# Reading a binding site on shikimate kinase, one mutation at a time

How does a small protein hold on to a surface that is greasy in one spot and strongly charged in the next? That is the problem here. The target is shikimate kinase from Lactobacillales, an enzyme that passes a phosphate from ATP to shikimate. Its site mixes nonpolar patches with many positive side chains, a few acidic ones, and a glycine-rich loop that offers mostly backbone. A binder needs nonpolar groups, charges and hydrogen bonds, each in the right place.

Target sequence: MPIILTGFMGVGKTTVGRTLAEDLAVPFVDMDTYIEEQEGKSISDIFAEGGESLFRQIELGVLKKLLQNPELENAVISTGGGVVETAECRQLLKDQDQVFYMQDVFETSWRRISRHNPAKAQRPLVKVNTRKDMLAKYNRRIPLYLESATHTLDVQQSNAYQTAKTIQRYL

The binder is a 68-residue minibinder with two helices that face the target.

Starting binder sequence: MERRELTPEEQEKAKKLLVYFLDNLDFELEKHGYNYDAEDDEDNEEAFDKAYDAWEDEAEEYIWKLLQ

Predicted structure:
Amino acid sequence: MPIILTGFMGVGKTTVGRTLAEDLAVPFVDMDTYIEEQEGKSISDIFAEGGESLFRQIELGVLKKLLQNPELENAVISTGGGVVETAECRQLLKDQDQVFYMQDVFETSWRRISRHNPAKAQRPLVKVNTRKDMLAKYNRRIPLYLESATHTLDVQQSNAYQTAKTIQRYL
Amino acid sequence: MERRELTPEEQEKAKKLLVYFLDNLDFELEKHGYNYDAEDDEDNEEAFDKAYDAWEDEAEEYIWKLLQ
């Protein structure tokens, strides 16, 4: 079965996943990269065409495809932060035995995503305060990540190498 | 299409769309080589700025189309 990483944006899933796959000498798949390659367009273009509904539908189809691929039986797969929004995706993850939720506090993600270029900070769209909505999203997703995970890892004080080593102890 | 202040209704709509596009920011950071373990590094901070600007440009273009 593949090793699957979940977690809110900004926790470093892709960095950990790539490091882990390298340590194990197995394939690494980033789901968002795979989605763009399969669709032949950016995720932004997918949202422009059909919004979140279209993206979640494509994301579900990609998750099914990756889990059924025998060449990826031992792969490390990093998922998008919103993969747990779809009930069917959560069920697919529950049927796996190596799903690692990388849990960190909201402030880690917010610090990383709330930095912006000071020279451009005051464009009208940039002035829109998203903190409350992102915090609400974070809190709403926690039970979804927990439900979908085989293991929950507190990564608050760990770098990618430490987290990858921790995951290896469960394999 | 010109930059102008957003009405309260437009701000709420833009906020929902931006919260959406923020899920994609991890991916944009990766494309530009951002390393979450090296937050204090000068090259890493430049990678963040490039990724954020690219993400913001895509989000802004999409959102302004919807507000027209």

At the start, binder Asp23 and Asp26 on the first helix form salt bridges with target Arg56, Lys137, Arg141 and Lys13. Acids on the second helix face target Arg115, Lys120 and Arg123. Between them, binder Phe27 covers target Asp32, Thr33 and Glu36.

Structures and outcomes alike are computed, not measured, so experiments could tell a different story. Each candidate below is compared with the working design, the best one so far.

## Tyr20Glu/Asn24Val/Glu30Phe

Please excuse the basic question, but what does Tyr20Glu/Asn24Val/Glu30Phe, all on the first helix, do to predicted affinity for the target?

It raises it, and all three mutations join the working design. Tyr20 packs against target Phe47 and Glu52; Glu20 keeps only Glu52, a like charge. Asn24 touches target Ile43, while Val24 reaches Ile43 and Phe47. Glu30 gives up a salt bridge with target Arg18, and Phe30 covers Thr14, Arg18 and Asp30 instead. Added nonpolar contact may be the reason, but the three arrive together and none can be credited alone.

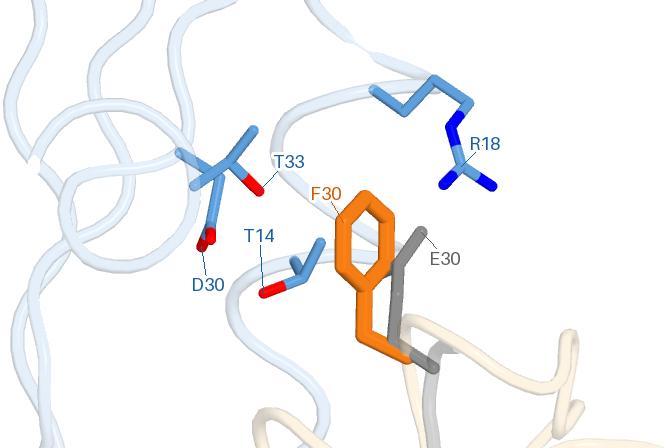
Glu30Phe beside target Thr14, Arg18, Asp30 and Thr33, with the old side chain in gray, the new one in orange and the target's residues in blue. Dashes in these pictures mark polar contacts in a single prediction; some don't hold up in repeat predictions, and the text doesn't count them.

## Leu22Tyr/Phe27His

Does the Leu22Tyr/Phe27His substitution, also on the first helix, tend to improve or spoil predicted binding to the target?

It tends to spoil it, and by a wide margin, so the working design stays as it is. There, Leu22 leans on target Met134, and Phe27 covers target Asp32, Thr33, Glu36 and Ile43. With both mutations in place, the model cannot settle on where the binder sits, so there are no new contacts to trust. Nothing here shows which mutation is to blame, or whether only the pair is.

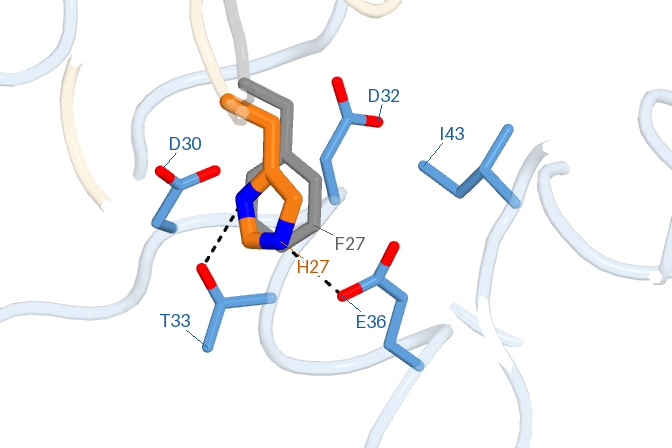
Phe27His beside target Asp30, Asp32, Thr33, Glu36 and Ile43.

## Tyr36Ile/Asp57Thr

In the computational model, does Tyr36Ile/Asp57Thr, one mutation in the loop between the helices and one on the second helix, tighten or loosen the complex with the target?

Neither; the modelled complex holds about as well, and the working design is kept. Tyr36 rests on target Gly10, Gly12 and Arg112. Ile36 trades Gly10 for Thr15 and Ala160. Asp57 has a salt bridge with target Arg123, which Thr57 only grazes, and nearby Glu56 loses its own bridge to Arg123. Binder Glu58 gains a hydrogen bond to target Ser44. Perhaps the new contacts offset the lost charge pairs.

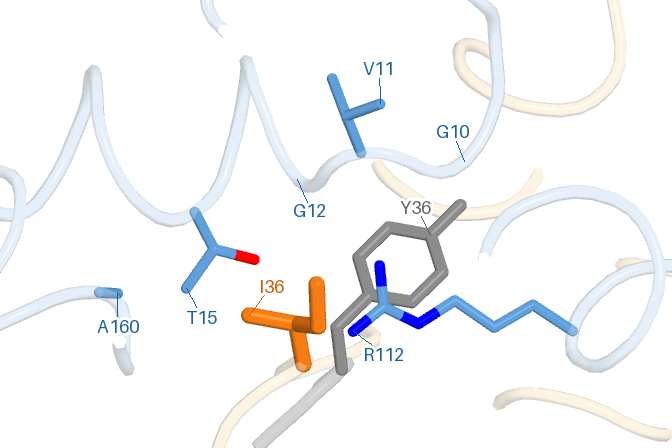
Tyr36Ile beside target Gly10, Val11, Gly12, Thr15, Arg112 and Ala160.

## Glu20Asp/Phe27Asn

What is the effect of Glu20Asp/Phe27Asn, on the first helix, on how well the binder is predicted to recognise the target?

Recognition suffers badly, and the candidate is set aside. Glu20 sits against target Glu52, and Phe27 covers Asp32, Thr33, Glu36 and Ile43. The mutated binder has no dependable placement in the model. Asn27 is smaller than Phe and has no aromatic ring, so it may not be able to cover the same four residues. Still, Glu20Asp comes with it, and the two effects cannot be separated.

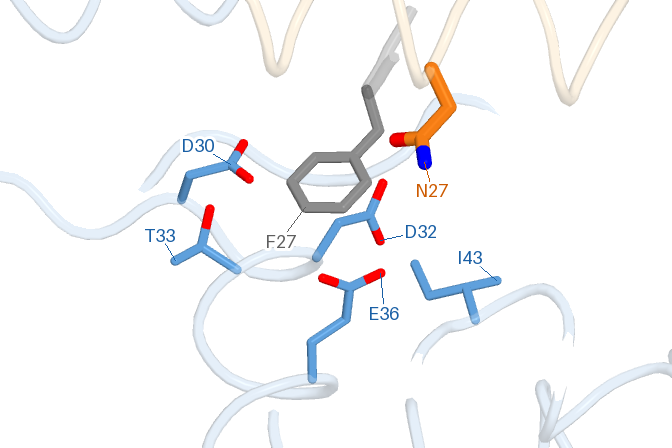
Phe27Asn, laid onto the earlier design's pose, beside target Asp30, Asp32, Thr33, Glu36 and Ile43.

## Leu22Pro/Glu56Lys

Another basic question: what does Leu22Pro/Glu56Lys, with one mutation on each helix, do to predicted affinity for the target?

It reduces it sharply, and the working design is unchanged. Leu22 packs against target Met134. Glu56 touches target Arg123 and Val126 and forms a salt bridge with Arg123. After the change, the model finds no reliable position for the binder. Lys56 would bring a positive charge towards positive Arg123, which probably does not help, and proline generally sits poorly within a helix. Either mutation, or both, could account for the drop.

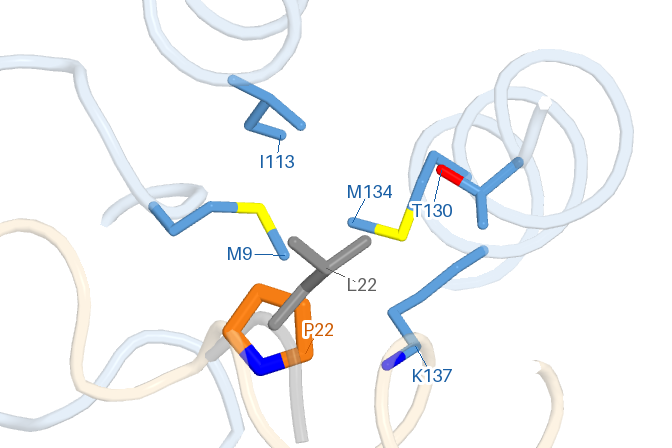
Leu22Pro beside target Met9, Ile113, Thr130, Met134 and Lys137.

## Leu6Ile/Asp53Ala

Does Leu6Ile/Asp53Ala, in the leading loop and on the second helix, tend to improve or spoil predicted binding?

It tends to spoil it, again by a large amount, and neither mutation is kept. The old contacts look modest: Leu6 just brushes target Leu125, and Asp53 packs against target Lys120 and pairs with its charge. Ala53 cannot make that salt bridge. Yet one lost charge pair seems a thin explanation for the model losing track of the binder altogether, so the contacts leave this result largely unexplained.

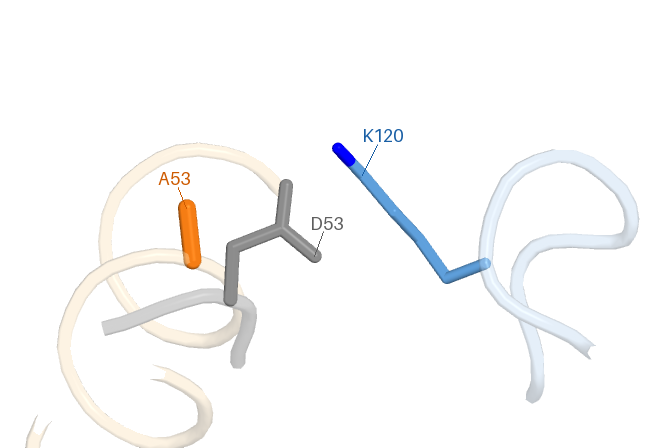
Asp53Ala, laid onto the earlier design's pose, beside target Lys120.

## Leu25Ile/Glu60Leu

Does Leu25Ile/Glu60Leu, one mutation per helix, tighten or loosen the modelled complex?

It loosens the complex severely, and the working design stands. Leu25 nestles against target Met9 and Ile113, while Glu60 lies along target Arg123 and Leu125. The candidate has no trustworthy pose to compare. Leu60 does remove a negative charge beside positive Arg123, which may contribute. Leu25Ile is a change of shape alone, and its share of the loss is unknown.

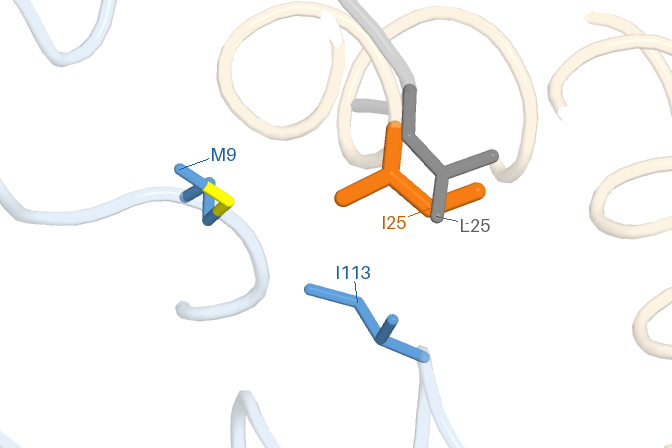
Leu25Ile beside target Met9 and Ile113.

## Phe21Arg/Phe27His

How does Phe21Arg/Phe27His, on the first helix, affect predicted recognition of the target?

Recognition improves, and both mutations carry forward. Phe21 packs against target Ser44 and Phe47; Arg21 has a hydrogen bond to Ser44 instead. His27 still covers Asp32, Thr33, Glu36 and Ile43, and adds a hydrogen bond to Glu36. That mix of ring and polar group plausibly suits this spot, though Arg21 arrives with it. Phe27His also appears in the failed pair with Leu22Tyr, so that failure cannot be put down to histidine alone.

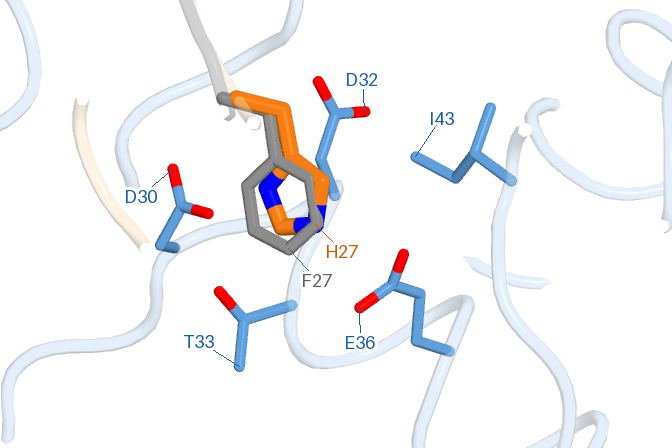
Phe27His beside target Asp30, Asp32, Thr33, Glu36 and Ile43.

## Glu5Lys/His27Thr

What does Glu5Lys/His27Thr, in the leading loop and on the first helix, do to predicted affinity?

It reduces it greatly, so His27 and Glu5 both stay. Glu5 forms a salt bridge with target Lys127; Lys5, carrying the same charge as that lysine, has no lasting contact. Thr27 packs on and hydrogen-bonds to Asp32, but loses Thr33, Glu36 and Ile43. A likely reason is that the working design loses useful contacts at both positions, and the pair does not show which loss matters more.

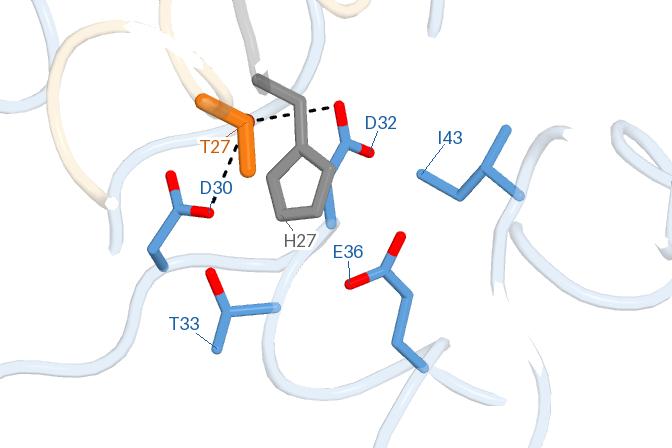
His27Thr beside target Asp30, Asp32, Thr33, Glu36 and Ile43.

## Val19Leu/Asp57Tyr

Would Val19Leu/Asp57Tyr, one mutation on each helix, improve or spoil predicted binding?

It tends to spoil it, plainly though not drastically, and the working design is retained. Val19 packs against target Thr130 and Met134, and its backbone hydrogen-bonds to Lys137. Leu19 adds Asp133 but loses that backbone bond. Asp57 pairs with target Lys120 and Arg123, whereas Tyr57 only skims Arg123. Binder Leu18 also lets go of target Val128 and Thr130. Lost charge pairing may matter, but Asp57Thr gave up a salt bridge in an earlier pair without a clear penalty, so it is probably not the whole story.

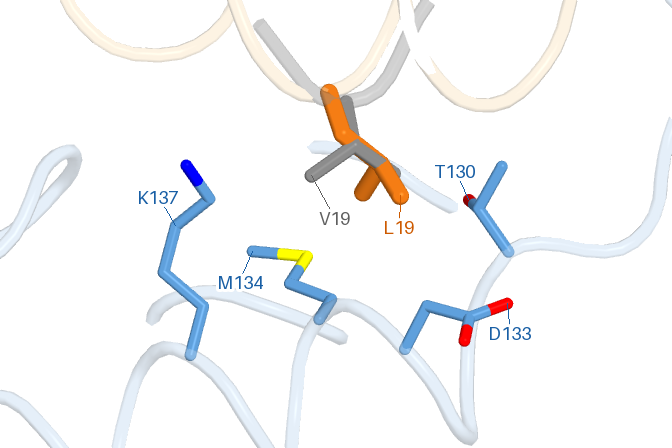
Val19Leu beside target Thr130, Asp133, Met134 and Lys137.

## Arg3Phe/Leu22Tyr

Does Arg3Phe/Leu22Tyr, in the leading loop and on the first helix, tighten or loosen the computed complex?

It tightens the complex, and both mutations enter the working design. Arg3 sits near target Arg123, positive beside positive. Phe3 removes that clash of charge and packs against Arg123 and Pro124. Leu22 touches only target Met134, while the larger Tyr22 also reaches Ile113 and Thr130. Relief from like charge and broader contact are both plausible reasons. Tyr22, too, was in the earlier failed pair with His27, yet here the two sit together in a better design.

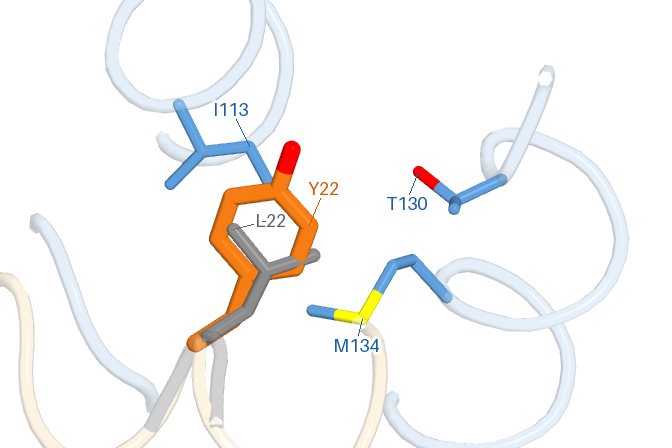
Leu22Tyr beside target Ile113, Thr130 and Met134.

## Lys15Tyr/Glu45Lys

What happens to predicted recognition with Lys15Tyr/Glu45Lys, one mutation per helix?

Recognition suffers heavily, and the candidate is dropped. Lys15 packs against target Val128, Thr130 and Asp133 and forms a salt bridge with Asp133. Glu45 pairs with target Arg115. The mutated binder no longer has a clear position in the model. Tyr15 gives up a positive charge near an acid, and Lys45 puts one near an arginine, so both changes work against the local charges. Their separate effects remain unknown.

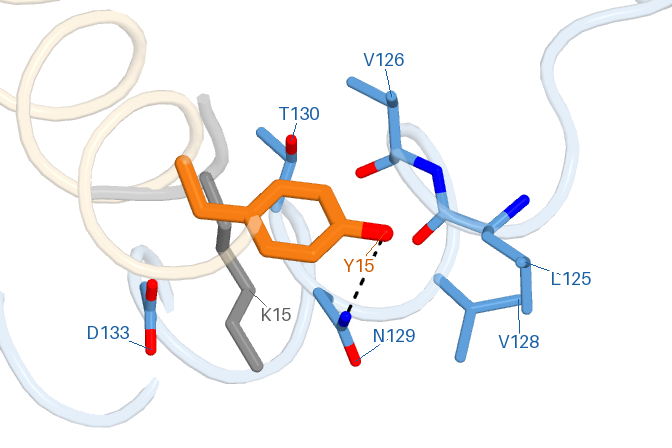
Lys15Tyr beside target Leu125, Val126, Val128, Asn129, Thr130 and Asp133.

## Arg4Ile/Ala59Met

What does Arg4Ile/Ala59Met, in the leading loop and on the second helix, do to predicted affinity?

It leaves it about the same, and the working design stays put. Arg4 barely meets target Pro124, and Ile4 has no lasting contact at all. Ala59 and Met59 both do little more than brush target Leu125. Some contacts shift elsewhere, with binder Val24 exchanging target Phe47 for Phe55. With so little contact at either position, a small effect is unsurprising.

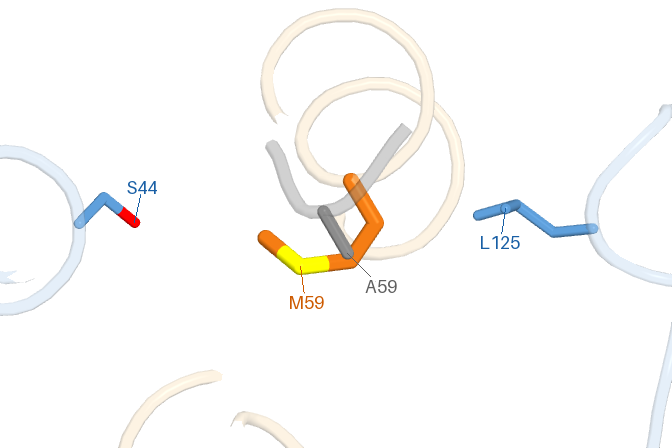
Ala59Met beside target Ser44 and Leu125.

## Lys15Arg/Glu20Phe

Does Lys15Arg/Glu20Phe, on the first helix, tend to improve or spoil predicted binding?

It tends to spoil it, and by a lot, so neither mutation is adopted. The contacts would not suggest this. Arg15 keeps every contact of Lys15, including the salt bridge with target Asp133. Phe20 no longer sets a like charge near target Glu52, and it gains Phe47. Binder Phe30 does lose target Asp30, but that seems small beside the size of the drop. The contacts do not explain this one.

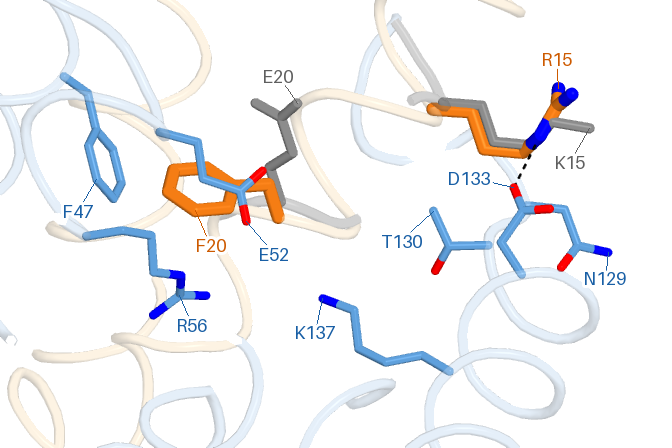
Lys15Arg and Glu20Phe beside target Phe47, Glu52, Arg56, Asn129, Thr130, Asp133 and Lys137.

## His32Tyr/Leu66Arg

Does His32Tyr/Leu66Arg, near the end of each helix, tighten or loosen the modelled complex?

It tightens the complex, and both mutations are carried forward. Neither His32 nor Tyr32 has a lasting contact with the target. Leu66 has none either, but Arg66 hydrogen-bonds through its side chain to the backbone of target Phe47. Binder Tyr36 also gains target Thr15, while Lys31 loses its salt bridge with Glu36. The new bond from Arg66 is a reasonable candidate for the cause, though Tyr32 could contribute in ways the contacts do not show.

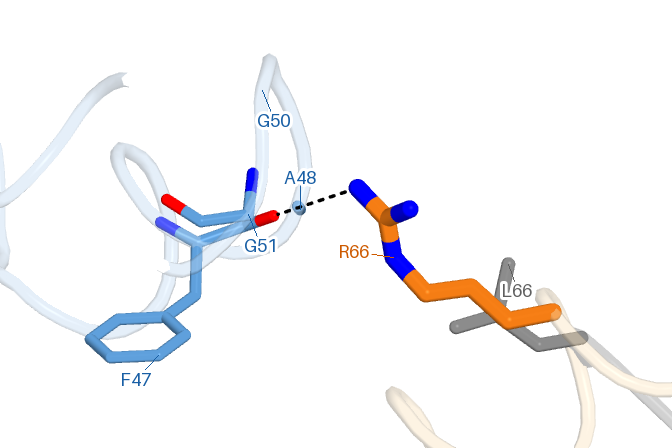
Leu66Arg beside target Phe47, Ala48, Gly50 and Gly51.

## Lys15Val/Glu56Asp

How does Lys15Val/Glu56Asp, one mutation on each helix, change predicted recognition?

Recognition looks essentially the same, and the working design is kept. Lys15 now packs against target Val128 and Asp133, and Val15 keeps only Asp133. Glu56 has a salt bridge with target Arg123. Asp56 replaces it with a side-chain hydrogen bond to the backbone of Arg123 and adds contact with Val126. Asp keeps the negative charge near that arginine, which may be why so little changes.

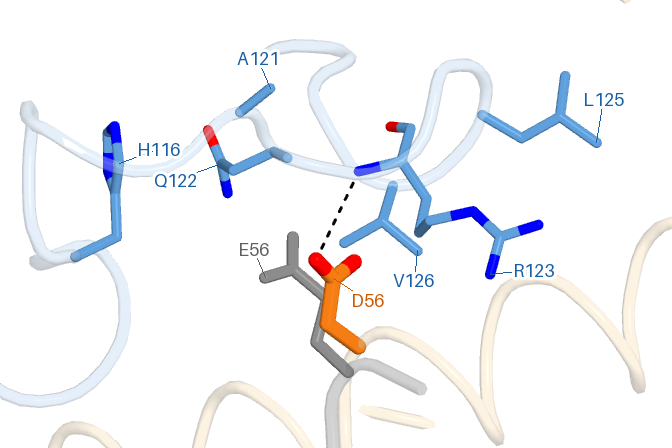
Glu56Asp beside target His116, Ala121, Gln122, Arg123, Leu125 and Val126.

## Asp53Trp/Glu56Tyr

What does Asp53Trp/Glu56Tyr, on the second helix, do to predicted affinity?

It leaves it roughly where it was, and neither mutation is taken up. Asp53 pairs with target Lys120 and Arg123; Trp53 gives up both bridges and packs against His116, Asn117 and Lys120. Glu56 exchanges its bridge to Arg123 for Tyr56, which touches Leu125 and hydrogen-bonds to the backbone of Val126. Broad aromatic contact may make up for the lost charge here.

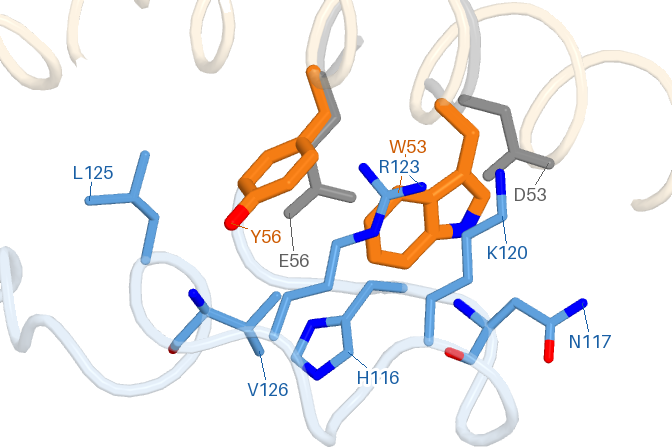
Glu56Tyr and Asp53Trp beside target His116, Asn117, Lys120, Arg123, Leu125 and Val126.

## Glu28Tyr/Ala47Ile

Does Glu28Tyr/Ala47Ile, one mutation per helix, tend to improve or spoil predicted binding?

It tends to improve it, and both mutations join the working design. The direct contacts say little: Glu28 has none that last, Tyr28 merely grazes target Ser44, and position 47 touches nothing before or after. Binder Lys31 regains its salt bridge with target Glu36, but the same bridge returned in the two previous candidates without a gain. The cause stays open.

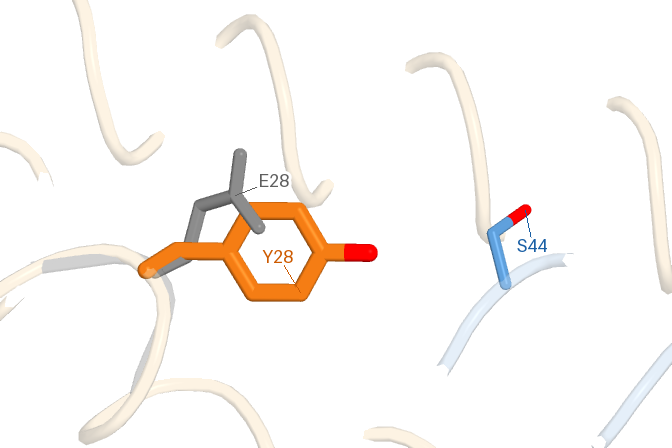
Glu28Tyr beside target Ser44.

## The final design

The last working design is also the best overall, and it is predicted to be far better than the start. It carries Arg3Phe, Tyr20Glu, Phe21Arg, Leu22Tyr, Asn24Val, Phe27His, Glu28Tyr, Glu30Phe, His32Tyr, Ala47Ile and Leu66Arg.

Final binder sequence: MEFRELTPEEQEKAKKLLVERYDVLDHYLFKYGYNYDAEDDEDNEEIFDKAYDAWEDEAEEYIWKRLQ

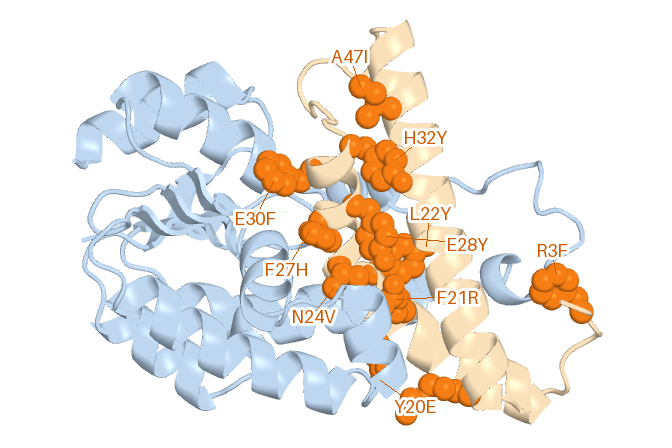
The whole final complex, with the target in pale blue, the binder in pale orange, and the side chains that differ from the start as orange spheres.

## What this target wants from a binder

The predictions favor a first helix that carries much of the interface. Position 27 wants an aromatic ring that covers target Asp32, Thr33, Glu36 and Ile43. Phe serves and His appears in the best design, while Asn and Thr occur only in pairs that fare far worse. Position 22 accepts Leu or Tyr against Met134, and proline is best avoided there. Nonpolar side chains at 24 and 30 belong to an improved set. Asp23 and Asp26 keep their salt bridges throughout, although no mutation tests them.

On the second helix, negative charge suits target Arg115, Lys120 and Arg123, but not equally at every position. Positions 53 and 56 tolerate aromatic replacements as a pair, so charge is not essential there. Lysine at 5, 45 or 56, each facing a positive target residue, appears only in candidates that drop sharply. In the leading loop, Phe3 looks more suitable than Arg3 beside Arg123.

Some lessons stay uncertain. At position 20, Glu remains although it sits near target Glu52, and both Asp and Phe fall in losing pairs. At position 15, Val is tolerated, while Arg and Tyr come in pairs that fail. Since every candidate joins two or more mutations, these are leanings to test one at a time, not rules.